Side-chain recognition between a minibinder and a nucleotidyl transferase domain

The target is a polymerase nucleotidyl transferase domain-containing protein from unclassified Ignavibacteria, possibly a single domain of it, with the sequence: MTNKVDAHLENILKILEQRLTTIFGLKLKKIILFGSYARGDYNNESDVDILMVIDEEHLSSYNTTLSKIELEFFSKYNLLFSIITENENYFDTNAARLPFLKNVNEEGVLVYG

The starting design is a 77-residue minibinder with the sequence: SRREFLASLRDEVLRGIAYESRTGIPIEFSDEIVRGLSPRAVAEAFAELKEENPEISEEAGVRILARFREAKEELRR

Predicted structure:
């Protein structure tokens, strides 16, 4: 748990942010790091959990694009991002009451937005 | 055991890739596998398969992971 490890992750998160903002443009509203990496209790088997809040109704249309990014980063950096997408209005409406979204909203680290 | 369960996943992924390549019919994951395993387990299984069988395309891995992600989202909702 050193500053070098934190800096490494921060650099890769910036690369991910730039890739996602380039692809999704104004539809992309937030990128939130959550889970074990946000808490600091991850291990070498942990996924890097990301919530992507996006102005889009048909979230499944992005599955192939996101899987390409996930595998690319796994190959290059040995970090598997697990990117979950959520509609902006659904997130805003449910962040206080649904346990998953409440936890992301409370423990998450804002990467973009 | 968890070790045997992970071995079954890897076998199912390997067979599914071959079947989808031949037929165009996407792999299907059981609810048990989806609940029991992470996307990392699927990605690692594909990486091992590709090392052993270099002719397998990277696109097969993308499709398999995308299918697994979709199944996880359906169970979450």
């Amino acid at each position: 748990m050193t500053n070098k490890v934190d800096a490494h992750l921060e650099n890769i998160l910036k690369i991910l942010e730039q890739r996602l903002t380039t692809i999704f443009g104004l539809k992309l509203k937030k990128i939130i790091l959550f889970g074990s990496y946000a808490r600091g209790d991850y291990n070498n088997e942990s996924d890097v959990d990301i919530l992507m809040v996006i102005d889009e109704e048909h979230l499944s249309s992005y599955n192939t694009t996101l899987s390409k990014i996930e595998l690319e980063f796994f190959s290059k950096y040995n970090l598997l991002f697990s990117i979950i997408t959520e509609n902006e209005n659904y997130f805003d409406t449910n962040a206080a009451r649904l346990p998953f979204l409440k936890n992301v909203n409370e423990e998450g680290v804002l990467v973009y937005g | 055991s968890r070790r045997e369960f992970l071995a079954s996943l890897r076998d199912e992924v390997l067979r599914g890739i071959a079947y989808e390549s031949r037929t165009g019919i996407p792999i299907e994951f059981s609810d048990e596998i989806v609940r029991g395993l992470s996307p990392r387990a699927v990605a690692e299984a594909f990486a091992e398969l590709k090392e052993e069988n270099p002719e397998i395309s990277e696109e097969a891995g993308v499709r398999i992971l995308a299918r697994f992600r979709e199944a996880k989202e359906e169970l979450r909702r």

The site on the target combines three kinds of structure. A helix contributes Asn63, Thr64, Leu66, Ser67, Lys68, Glu70, Leu71, Phe74 and Ser75, and a strand contributes Ser82, Ile83 and Ile84. Loops supply Asn44, Glu45, Ser46 and Asp47, along with Asn78, Leu79 and Leu80.

All structures and binding effects described here are predicted by computation, and none is an experimental finding. Each variant is made from the baseline, meaning the best design so far, and is compared with it. Mutations always refer to the binder. The first baseline is the starting design, which cannot be placed reliably on the target.

1. Applied to the baseline, G61L with V62L is predicted to disfavor binding. Both positions lie in the binder's fourth helix, where the mutations add hydrophobic bulk. The binder has no dependable placement before or after the change, so contacts cannot explain the decline or apportion it between the two leucines. The pair is discarded.

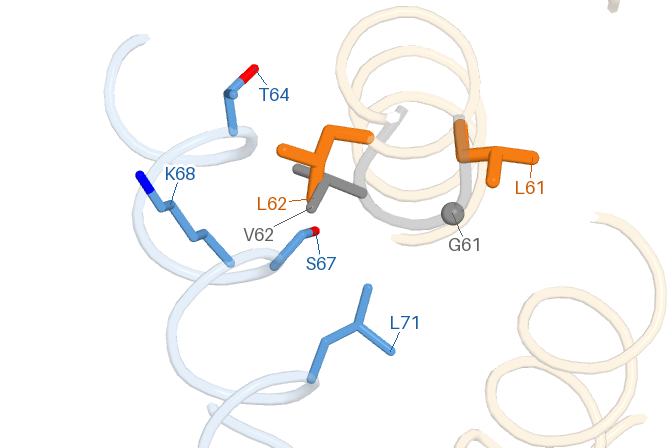
G61L and V62L near target Thr64, Ser67, Lys68 and Leu71, with old side chains in gray, new ones in orange and target residues in blue. These views use one predicted model apiece and draw its polar contacts as dashes; the text follows the consensus of the predictions, so the two can differ.

2. Here A66L, also in the fourth helix, is examined. Predicted binding is essentially unaffected by it. Leucine offers more nonpolar surface than alanine, but the binder still finds no settled position on the target, so the comparison says little about what this residue would do within a formed interface. The starting design remains the baseline.

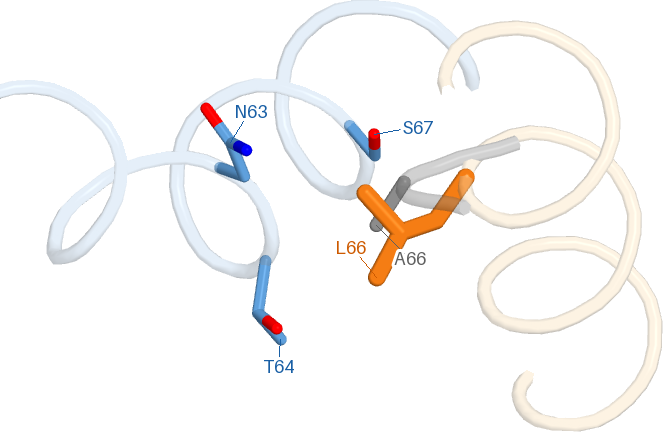
A66L beside target Asn63, Thr64 and Ser67.

3. Following P39M, the complex shows greatly improved binding in the model, and a defined interface appears. Met39, in the binder's third helix, lies against target Asp47, Leu80 and Ser82, and its backbone forms a hydrogen bond to Asp47. Methionine's flexible, nonpolar chain suits a neighbor such as Leu80, and it has the backbone NH that proline lacks. Either feature may help to seat the helix. Other binder residues now have identifiable partners too, including Arg40 at the target's loops and Arg69 between its helix and strand. This variant becomes the baseline.

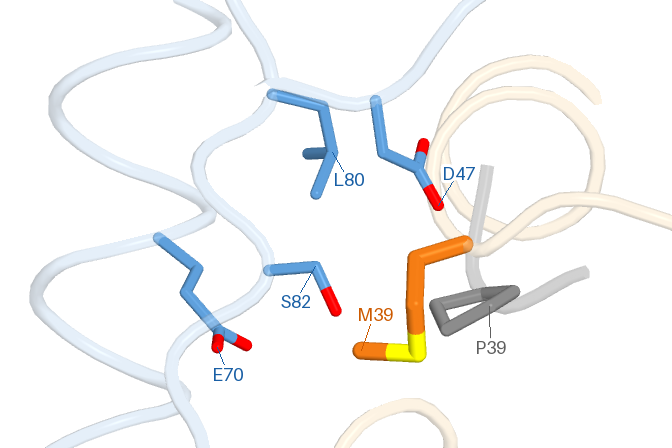
P39M with target Asp47, Glu70, Leu80 and Ser82.

4. For R40K, the predicted shift in binding is negligible. Arg40, in the binder's third helix, hydrogen-bonds to the backbone of target Asn44 and Asn78 and to the Asn78 side chain. It also rests against Glu45, Phe74 and Leu80, while its own backbone bonds to Asp47. Lysine preserves nearly all of this, although the bond to the Asn78 side chain becomes a simple contact, and binder Ala66 loses its packing against target Asn63. A long chain ending in a positively charged hydrogen-bond donor appears sufficient. With no gain, Arg40 is retained.

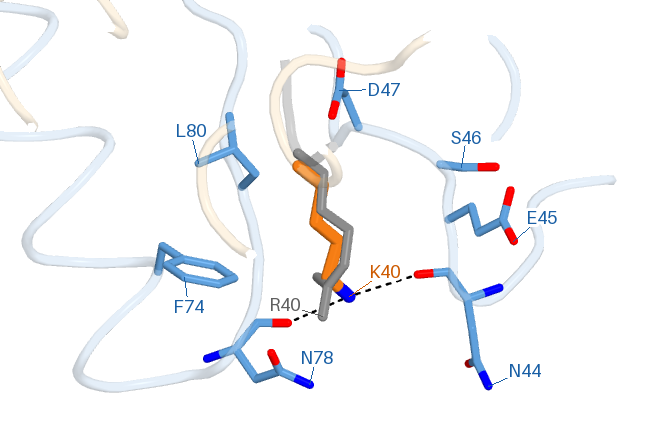
R40K among target Asn44, Glu45, Asp47, Phe74, Asn78 and Leu80.

5. The binder is altered by S38E and E73M, and its predicted grip on the target is greatly loosened. Ser38, in the loop before the binder's third helix, hydrogen-bonds to the backbone of target Glu45. Glutamate gives up that bond and brings a negative charge close to target Asp47 and Asp49, while binder Met39 loses its packing against Asp47. In the fourth helix, Glu73 lies against target Ile84, whereas methionine only grazes Thr85. Charge repulsion is a plausible cause, but the two mutations are not separated, and neither is kept.

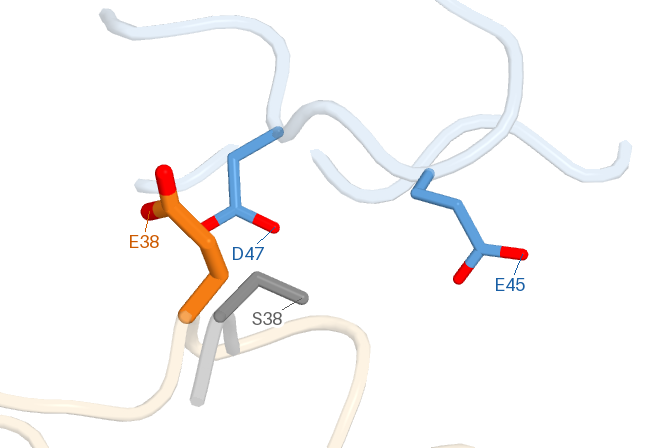
S38E next to target Glu45 and Asp47.

6. Introduced together, R40W and A66V strongly disfavor predicted binding. Tryptophan at binder position 40 keeps the contacts with target Glu45, Phe74 and Leu80 and the main-chain bond to Asp47, but loses the hydrogen bonds to Asn44 and Asn78. Valine at binder position 66 still meets target Asn63, without the backbone bond that alanine makes to Ser67. Since lysine is tolerated at position 40, a reasonable inference is that the target's loops need a flexible polar tip that an indole ring cannot supply. The valine may also contribute, and both mutations are dropped.

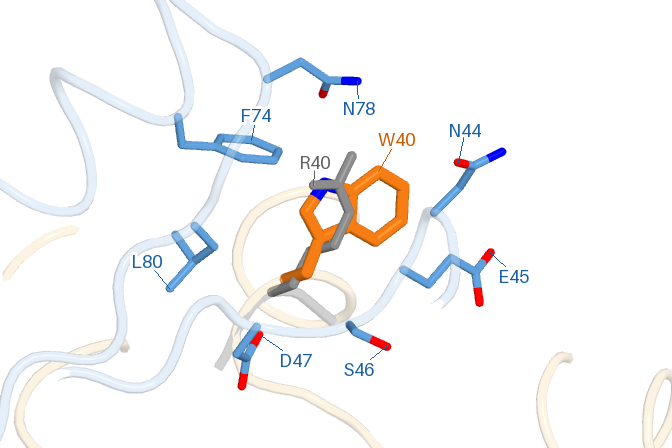
R40W among target Asn44, Glu45, Asp47, Phe74, Asn78 and Leu80.

7. The next variant carries S38F alone. Predicted binding is sharply diminished, and the binder can no longer be docked with confidence. Phenylalanine replaces the small hydroxyl group that bonds to the backbone of target Glu45 with a large aromatic ring. As glutamate here also accompanies a steep decline, there may be little room beside the target's acidic loop, whatever the charge. The baseline keeps Ser38.

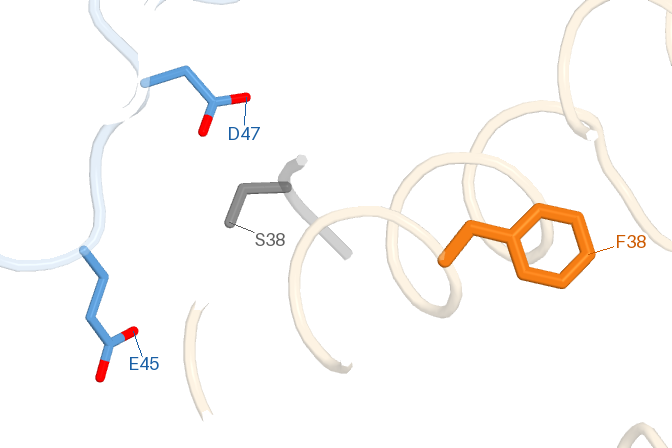
S38F near target Glu45 and Asp47, with the variant laid onto the earlier design's pose.

8. Following E70Q, the modelled complex shows essentially unchanged binding. Binder Glu70, in the fourth helix, has only a glancing contact with target Asn63, and glutamine has the same. Removing the charge while preserving the shape makes little difference, as might be expected at the edge of an interface. The mutation is not carried forward.

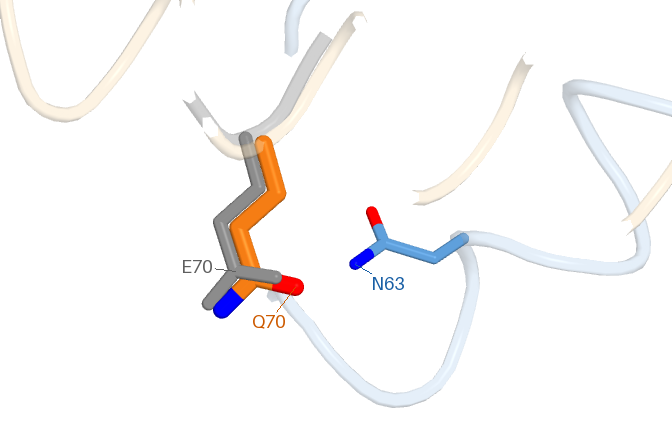
E70Q beside target Asn63.

9. With A43M, predicted binding moves steeply downward. Ala43, in the binder's third helix, sets its methyl group against target Phe74. With methionine in its place, no reliable arrangement of the complex emerges. A nonpolar side chain would ordinarily suit an aromatic neighbor, so the likely difficulty is size: alanine may allow a close approach that a longer residue obstructs. Ala43 stays.

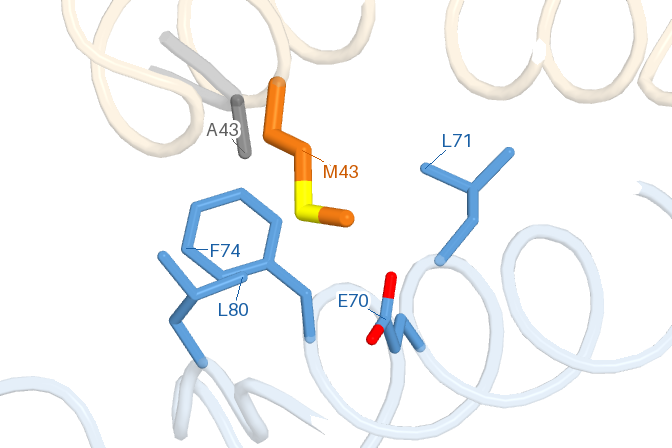
A43M facing target Glu70, Leu71, Phe74 and Leu80.

10. The binder is altered by R76M, which leaves its predicted grip about as it was. Arg76, late in the fourth helix, leans on target Phe100, and methionine reaches both Phe100 and Ile84. Binder Lys72 also gains salt bridges with target Asp47 and Asp49 and a hydrogen bond to Ser82. Against this, binder Met39 loses its packing with target Asp47, and binder Val62 with target Ser67. The gains and losses may offset each other, a reminder that new contacts need not bring a net benefit. The baseline is unchanged.

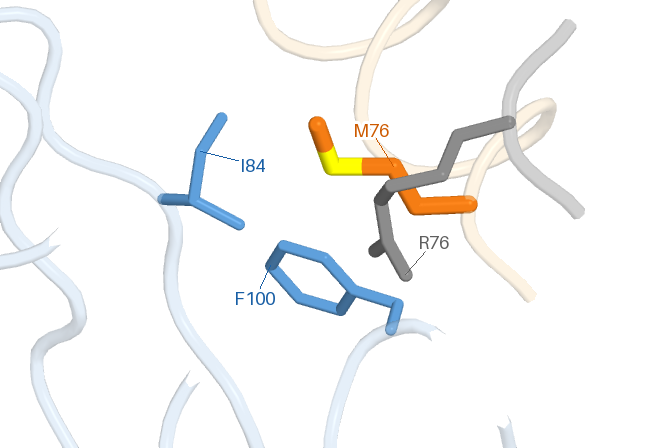
R76M with target Ile84 and Phe100.

11. Applied to the baseline, R69Y with R76D is predicted to disfavor binding severely, and the complex loses its defined geometry. Arg69, in the binder's fourth helix, forms a salt bridge with target Glu70, hydrogen-bonds to Ser67 and to the backbone of Asn63 and Ile83, and lies along target Leu66. Tyrosine has neither the charge nor the multiple donors to reproduce that network. Aspartate at binder position 76 is short and charged, a poor partner for target Phe100 compared with arginine or methionine. Either change could be responsible, and both are discarded.

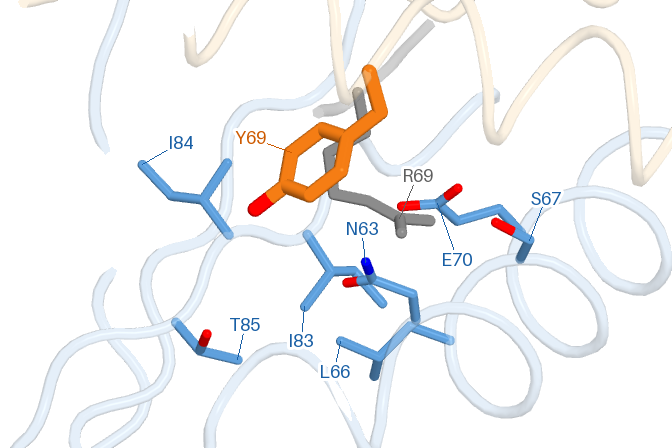
R69Y near target Asn63, Leu66, Ser67, Glu70 and Ile83, with the variant superimposed on the earlier design's pose.

12. Here E70S is examined. Binding is computed to be about the same. Serine replaces the marginal contact of binder Glu70 with a hydrogen bond to target Asn63, and binder Ala43 gains a contact with target Leu80. A hydrogen bond at the rim competes with water, which may explain why it adds so little. Glutamate, glutamine and serine all serve comparably, and Glu70 remains.

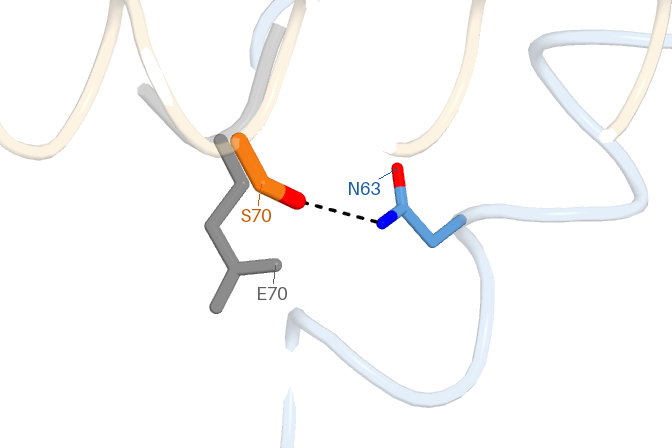
E70S beside target Asn63.

13. Following R69L and R77Y, the complex shows greatly impaired binding in the prediction. Leucine at binder position 69 makes nonpolar contact with target Ile83 and Ile84 but forfeits the arginine's salt bridge and hydrogen bonds. At the binder's C-terminus, tyrosine exchanges the salt bridge between Arg77 and target Glu86 for a hydrogen bond, and adds contact with Phe100. Binder Arg76 also reaches target Ile84. The extra packing does not appear to repay the lost polar interactions. Both variants lacking Arg69 fare much worse, which suggests that it matters, although each carries a second mutation. Neither change is adopted.

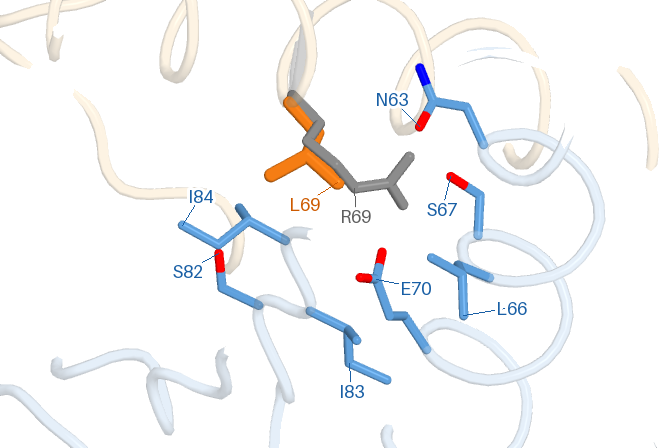
R69L among target Asn63, Leu66, Ser67, Glu70, Ile83 and Ile84.

14. For E58Q with L65E, the predicted direction of binding is sharply downward, and the binder's placement becomes uncertain. Both residues are in the binder's fourth helix and meet target Leu71, Glu58 only lightly and Leu65 more fully. The change to glutamine is conservative, whereas glutamate at position 65 replaces a leucine-to-leucine contact with a charge that is costly to bury. L65E is therefore the likelier cause, though it is not tested alone. The baseline stands.

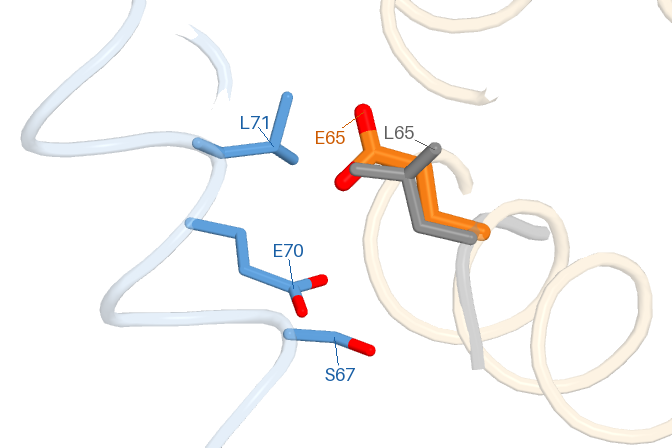
L65E near target Ser67, Glu70 and Leu71, with the variant overlaid on the earlier design's pose.

15. The binder is altered by A43R, and its modelled grip is greatly loosened. The snug contact of binder Ala43 with target Phe74 gives way to a complex with no trustworthy orientation. Arginine and methionine differ in charge but are both long, and both cause a large decline. Limited space is the simplest explanation that covers the two. Alanine is again retained.

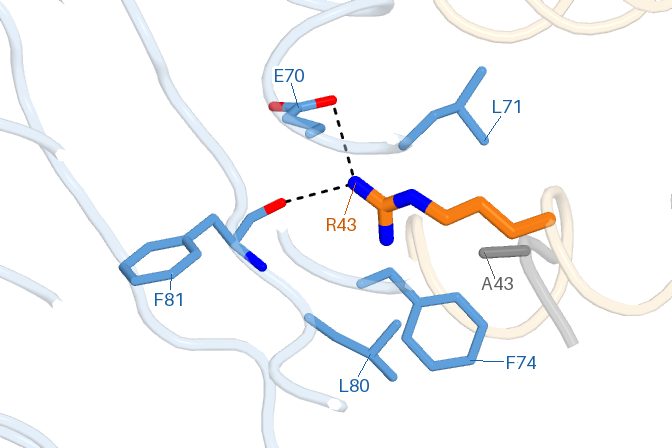
A43R facing target Glu70, Leu71, Phe74, Leu80 and Phe81.

16. Applied to the baseline, S38P with A66L is predicted to favor binding. Proline at binder position 38 gives up serine's hydrogen bond and only brushes target Glu45 and Asp47. Leucine at binder position 66 keeps the contact with target Asn63 but not the backbone bond to Ser67. Binder Arg10, in the first helix, gains a salt bridge with target Glu45, and binder Arg69 now rests against Asn63 instead of bonding to its backbone. Binder Met39 and Glu73 lose their packing against target Asp47 and Ile84, respectively.

These exchanges do not clearly explain the gain. Proline is compact and may stiffen the approach to the third helix, and its acceptance suggests that size matters more here than serine's hydrogen bond. A66L is neutral in variant 2, but that binder has no defined interface, so neither mutation can take the credit alone. Both are kept.

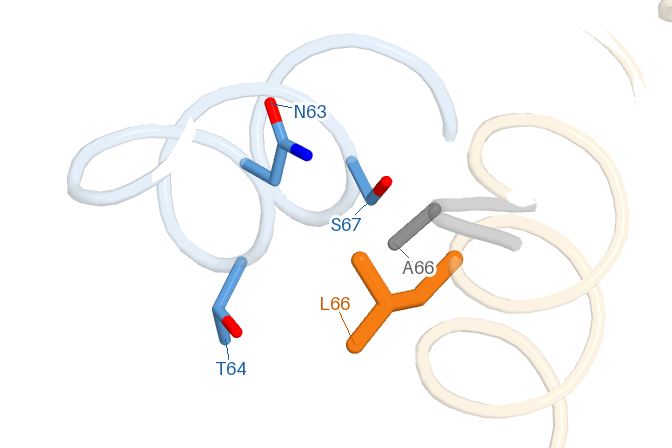
A66L beside target Asn63, Thr64 and Ser67.

The best design overall is variant 16, which carries S38P, P39M and A66L. It is predicted to bind far better than the starting design, through a confidently modelled interface. Its sequence is: SRREFLASLRDEVLRGIAYESRTGIPIEFSDEIVRGLPMRAVAEAFAELKEENPEISEEAGVRILLRFREAKEELRR

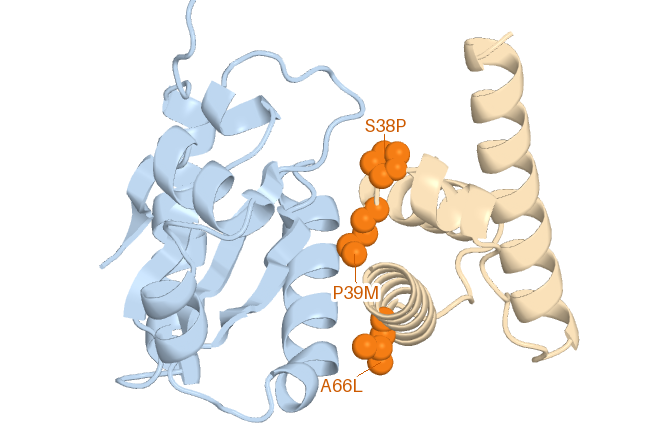
The whole final complex, with the target in pale blue, the binder in pale orange and the side chains that differ from the start as orange spheres.

The predictions favor a binder that engages this target with two helices, each combining a polar anchor with nonpolar packing. In the third helix, they favor methionine over proline at position 39, against target Leu80 and with a backbone bond to Asp47. Position 40 suits arginine or lysine, reaching target Asn44 and Asn78. Position 43 suits a small alanine against target Phe74, which binder Glu44 also contacts. Just before this helix, position 38 takes a compact serine or proline, and binder Arg10 supplies a positive partner for target Glu45.

In the fourth helix, the favored design keeps Arg69 to link target Ser67, Glu70 and Ile83. Nonpolar binder residues accompany it: Val62 against target Ser67 and Lys68, Leu65 against Leu71, and Leu66 against Asn63. Binder position 70 tolerates several polar residues, and position 76 accepts arginine or methionine.

The clearest things to avoid, according to the predictions, are phenylalanine at binder position 38 and long side chains at position 43. Evidence from paired mutations also argues against negative charge at positions 38, 65 and 76, and against trading the hydrogen-bonding tips at positions 40 and 69 for aromatic or aliphatic bulk.